A minibinder against a pectinesterase inhibitor domain-containing protein

The surface our binder covers is a helical face of a pectinesterase inhibitor domain-containing protein from the Solanaceae. It mixes positively charged side chains with aromatic rings and small nonpolar patches. The binder, 93 residues long, meets it with its fourth and fifth helices and the loop between them.

Here is the target: MGRSISSTSSISLIFILSVDLFGTCLRASATTQLVKNACDFCEVKDFCYNVLGENPEANRATTRYNLEDVTIQLAYSNYTNIHRKVLTVTANEVDPTLKQMYKQCLHDYVLLKSAFDFIVHTLVTNGDMGQAIEGARTHLFACMSLFTQSPTSPNPFAQDNDNLAHFLELIRDISFIPLI

Here is the starting binder: MSEREKKIEEAVEKLAKVLPPEDAEKLRALFKDYVDKGDLESKKAFAKFAFKVSSSVSSDDEDLVLEIFGPLAADDNDEFMEEIAKLQEEEEE

Every structure and outcome that follows is a computed prediction, untested by experiment. Each mutant is compared with the parent sequence, meaning the best design so far.

Mutant 1. We begin with I84R in the binder's fifth helix, where isoleucine grazes the target's Leu87. The mutant is predicted to bind far worse. It cannot be placed on the target with confidence, so its contacts are unknown. A long, charged side chain probably suits this nonpolar spot poorly.

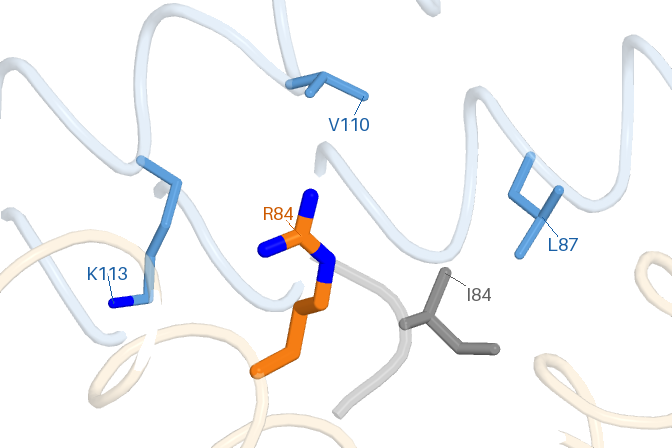
I84R overlaid on the parent's pose near target Leu87, Val110 and Lys113, with the old side chain gray, the new one orange and target residues blue. In every panel, a dashed line is a polar contact in that particular model; a bond that most other predictions lack is treated as absent in the text.

Mutant 2. N77Q lengthens a binder loop residue that lightly touches the target's Arg84. This substitution is predicted to destabilize the complex greatly, and no reliable pose emerges. So faint a contact hardly explains the loss; perhaps asparagine helps shape the loop.

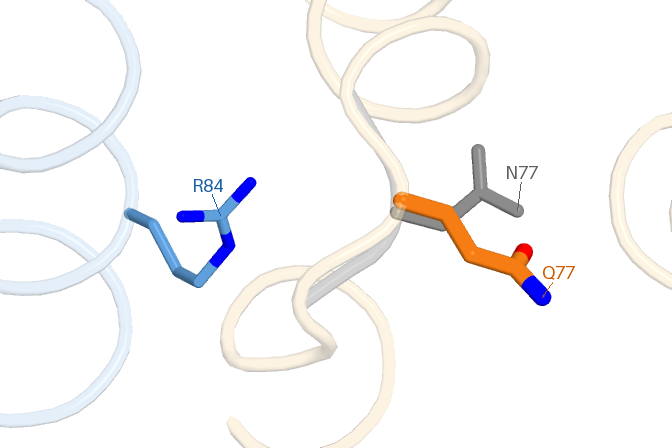
N77Q overlaid on the parent's pose, beside target Arg84.

Mutant 3. In the binder's fourth helix, G70Y replaces a glycine that skims the target's Leu87, Thr88 and Ala91. Much worse binding is predicted, with the binder's placement uncertain. Glycine lets helices approach closely, and there may be no room here for a side chain.

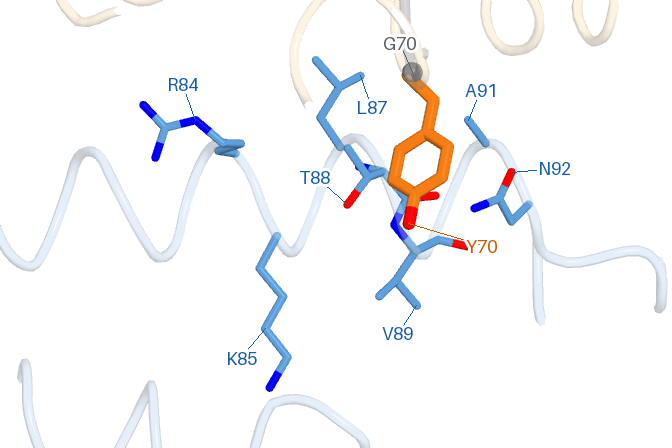
G70Y overlaid on the parent's pose, with target residues including Leu87, Thr88 and Ala91.

Mutant 4. The binder's Met81, in the fifth helix, rests against the target's Thr80, His83 and Arg84. With M81Q, the complex is predicted to be strongly destabilized. There is no dependable pose to inspect, but glutamine is similar in length to methionine, which suggests that nonpolar character matters here.

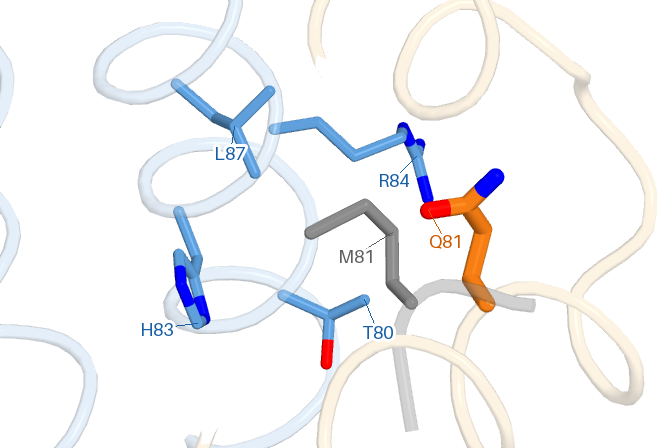
M81Q with target Thr80, His83, Arg84 and Leu87.

Mutant 5. Back in the binder's loop, D76V removes an aspartate that forms a salt bridge with the target's Arg84. We get a prediction of far worse binding and no settled arrangement of the two proteins. Valine cannot pair with arginine, and its branched shape may also strain the loop.

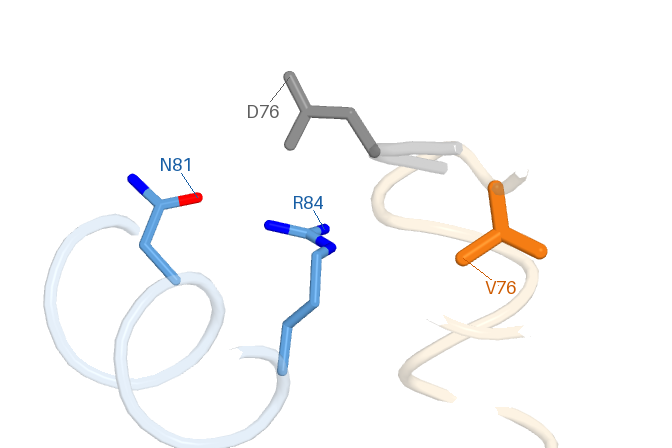
D76V overlaid on the parent's pose, near target Asn81 and Arg84.

Mutant 6. E82L changes a glutamate in the binder's fifth helix that lies against the target's Tyr76, hydrogen bonds to it, and forms a salt bridge with Lys113. The substitution is predicted to destabilize the complex severely. Its geometry is left in doubt. Leucine could still lean on a ring, so losing the polar interactions is the likely cost.

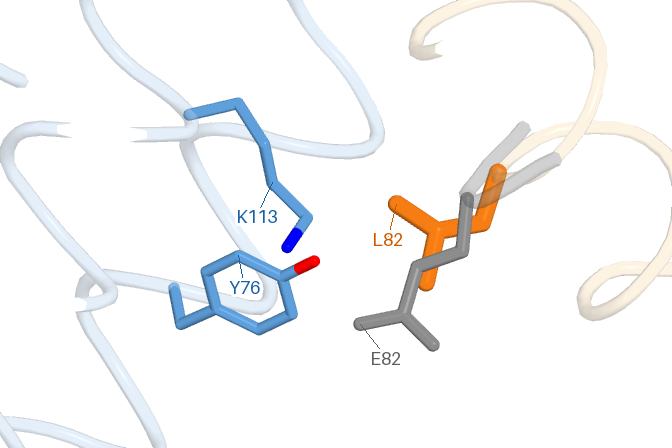
E82L overlaid on the parent's pose, with target Tyr76 and Lys113.

Mutant 7. A74V enlarges an alanine in the binder's fourth helix that just reaches the target's Thr88. This mutant is predicted to bind much worse, and it finds no trustworthy pose. Valine may crowd the threonine, and it is also less comfortable in a helix than alanine.

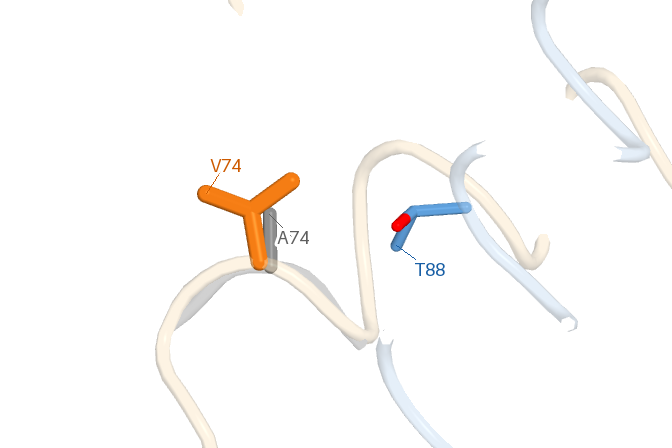
A74V overlaid on the parent's pose, beside target Thr88.

Mutant 8. We return to the binder's Gly70, with its light touch on the target's Leu87, Thr88 and Ala91, and try G70D. A large destabilization of the complex is predicted, without a convincing placement. Aspartate and tyrosine have little in common, so lack of space is the simplest explanation for both.

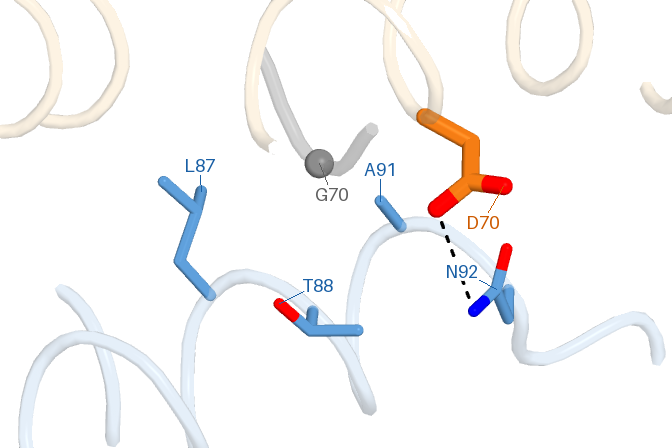
G70D with target Leu87, Thr88, Ala91 and Asn92.

Mutant 9. I84N puts a small amide in place of the binder isoleucine that brushes the target's Leu87. Binding is predicted to be far worse, and the pose is unresolved. Taken with the arginine result, this suggests a need for a hydrophobic residue, possibly to support the binder's own fold.

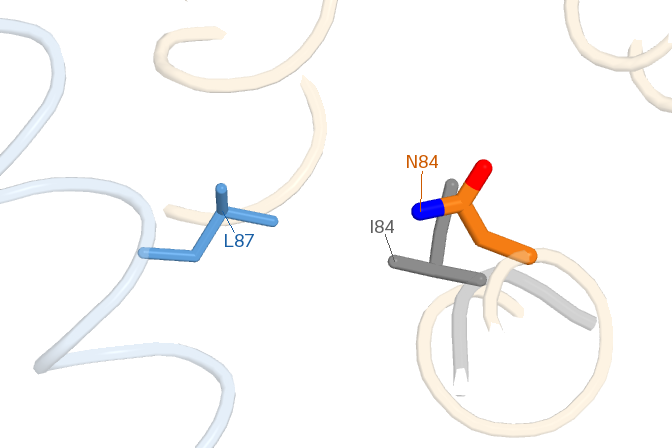
I84N overlaid on the parent's pose, beside target Leu87.

Mutant 10. M81S shortens the binder side chain that nestles among the target's Thr80, His83 and Arg84. The mutant is predicted to bind much worse, with no clear way of sitting on the target. Serine, like glutamine, probably cannot supply the greasy surface that methionine offers this pocket.

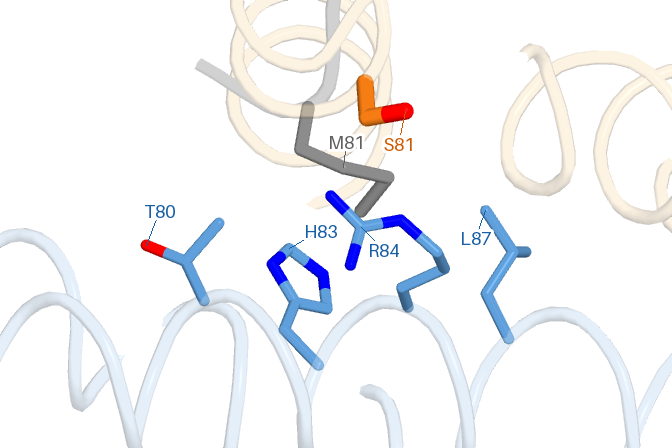
M81S overlaid on the parent's pose, with target Thr80, His83, Arg84 and Leu87.

Mutant 11. Early in the binder's fifth helix, Asp78 leans on the target's Thr80 and forms a salt bridge with Arg84. D78H is predicted to destabilize the complex. The pose becomes uncertain, but a plausible reason is that histidine offers the arginine no negative charge.

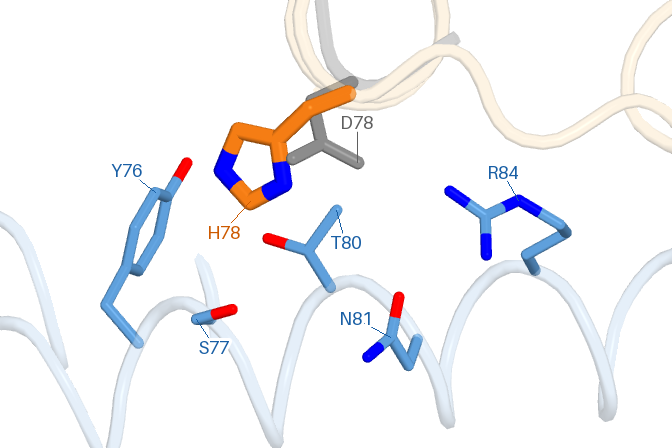
D78H with target residues including Thr80, Asn81 and Arg84.

Mutant 12. L66A trims a leucine in the binder's fourth helix that presses against the target's Ala91 and Lys103. Here the prediction is for far worse binding, and the docking is unreliable. Alanine is presumably too short to cover the target's alanine and the hydrocarbon stem of its lysine.

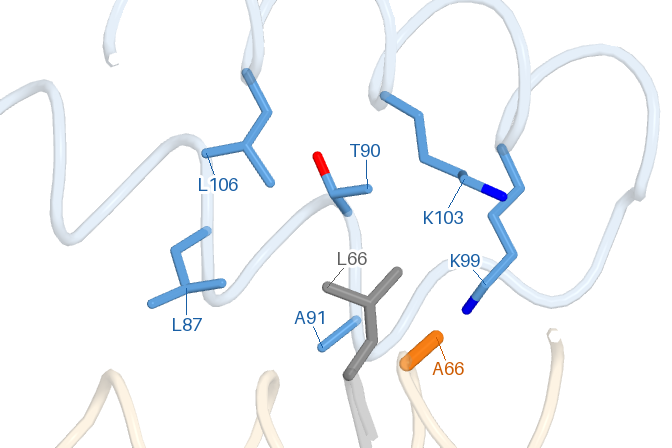
L66A overlaid on the parent's pose, with target residues including Leu87, Ala91 and Lys103.

Mutant 13. In the same binder helix, Glu62 makes only glancing contact with the target's Lys103. E62Q, which keeps the shape and removes the charge, is predicted to bind worse. The glutamine has no lasting contact with the target. Glutamate may attract the lysine even without a close salt bridge.

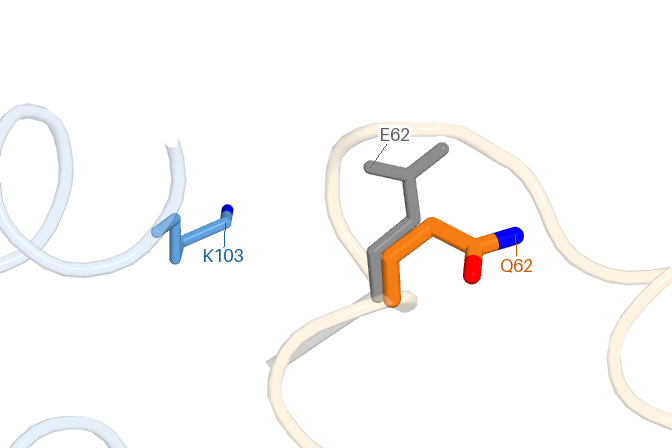
E62Q beside target Lys103.

Mutant 14. E62F puts an aromatic ring in place of that binder glutamate at the fringe of the target's Lys103. The complex is predicted to be greatly destabilized, and no credible pose appears. Both substitutions here remove the charge, and phenylalanine's bulk may add a further penalty.

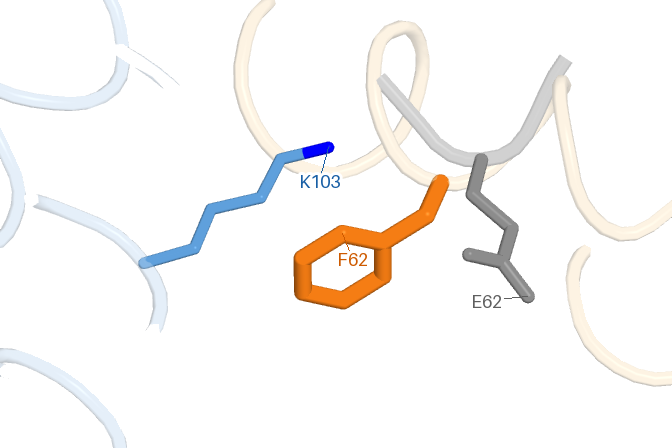
E62F beside target Lys103.

Mutant 15. A85M lengthens an alanine in the binder's fifth helix that sits against the target's Lys113. The mutant is predicted to bind far better, and it becomes the parent sequence. Methionine keeps the lysine contact and also reaches the target's Tyr79, Thr80 and His83. Its flexible, nonpolar chain appears to fill a hollow that alanine leaves empty.

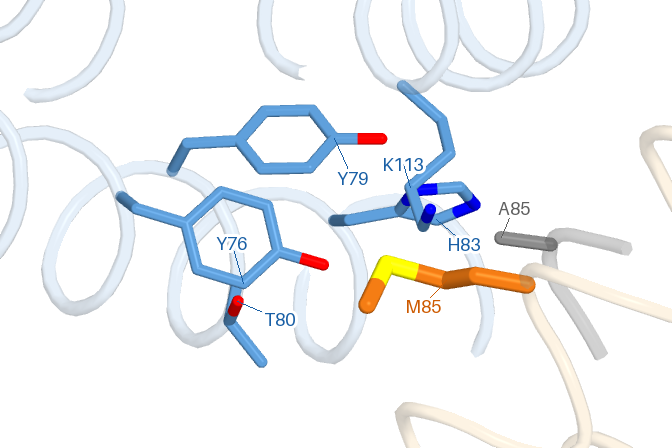
A85M with target Tyr76, Tyr79, Thr80, His83 and Lys113.

Mutant 16. P71N replaces a proline in the binder's fourth helix that has no persistent contact with the target. Predicted binding is essentially unchanged, so the proline stays. The asparagine grazes the target's Asn92, and elsewhere the binder's Glu92 settles against the target's Leu111. These additions seem too peripheral to matter.

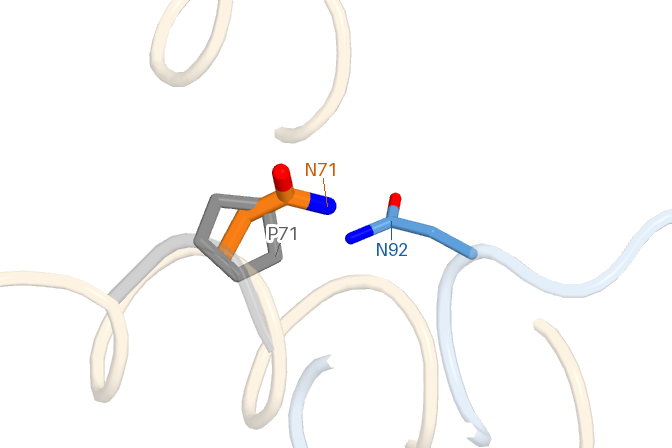
P71N beside target Asn92.

Mutant 17. The binder's Glu89, in the fifth helix, hydrogen bonds to the target's Ser114 but lies near the like charge of Asp117. E89L is predicted to stabilize the complex, and it joins A85M in the parent sequence. Leucine lies against the target's Lys113 and Ser114. Relief of the repulsion, together with this packing, probably outweighs the lost hydrogen bond.

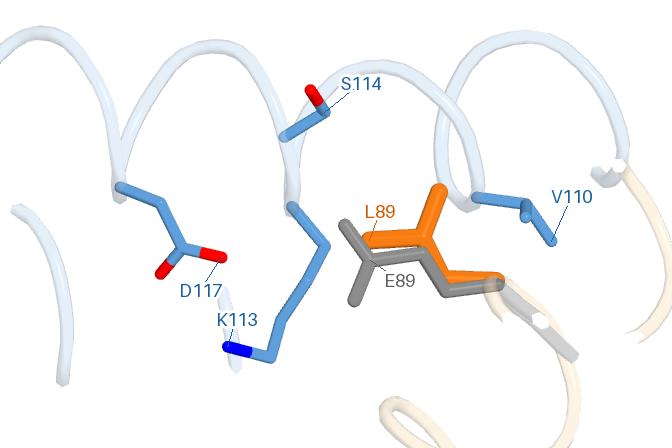
E89L with target Val110, Lys113, Ser114 and Asp117.

Mutant 18. We try P71N on the updated parent sequence, again replacing a binder proline with no regular partner on the target. The complex is predicted to be about as stable as before, and the substitution is not kept. Asparagine again brushes the target's Asn92. The binder's Leu66 gains contact with the target's Thr90, and the binder's Asp76 regains its salt bridge to Arg84, without evident benefit. Position 71 seems to tolerate either residue.

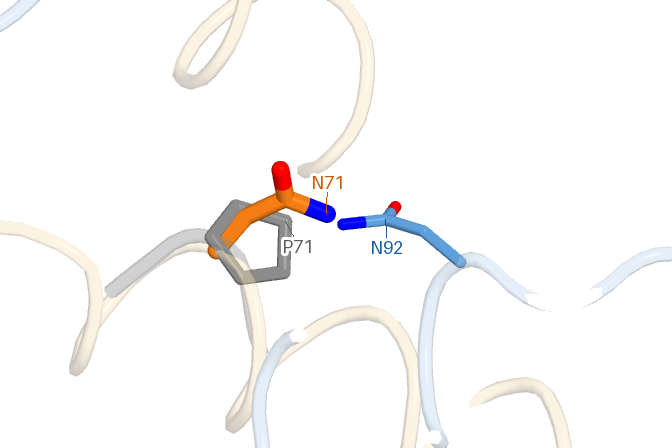
P71N beside target Asn92, in the binder carrying A85M and E89L.

The best design overall carries A85M and E89L. It is predicted to bind far better than the starting binder, and its interface is modelled with confidence.

Its sequence is: MSEREKKIEEAVEKLAKVLPPEDAEKLRALFKDYVDKGDLESKKAFAKFAFKVSSSVSSDDEDLVLEIFGPLAADDNDEFMEEIMKLQLEEEE

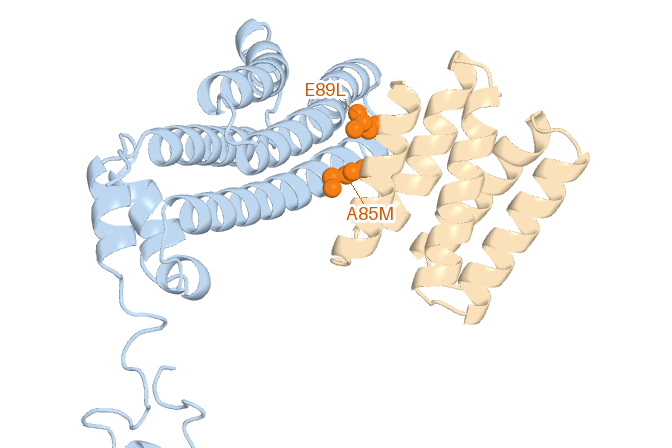
The final complex, with the target pale blue, the binder pale orange, and side chains that differ from the start as orange spheres.

So what does this target want? The predictions favor a nonpolar center. The binder's Met81 and Met85 cover the patch formed by the target's Tyr79, Thr80, His83, Arg84 and Lys113. On either side, the binder's Leu66 covers the target's Ala91 and Lys103, and the binder's Leu89 meets Lys113 and Ser114. Binder position 84 appears to need a hydrophobic side chain too.

Around that center, the predictions favor acids facing the target's positive charges. The binder's Asp78 pairs with Arg84, Glu82 with Lys113 and Tyr76, and Asp63 with Lys103. The target's Arg84 also hydrogen bonds to the binder's backbone at Ala73 and Asp75. The binder's Gln88 and Glu92 hydrogen bond to the target's His83 and His107, respectively, though neither position is varied here, nor is Asp63. The binder's Glu62, Asp76 and Asn77 look worth keeping, even though their contacts are light or intermittent.

Finally, the predictions argue against added bulk at binder positions 70 and 74, the polar replacements tried at 81 and 84, shortening Leu66, and a negative charge at 89, near the target's Asp117. They favor adding nonpolar surface where there is room for it, while leaving the paired charges in place.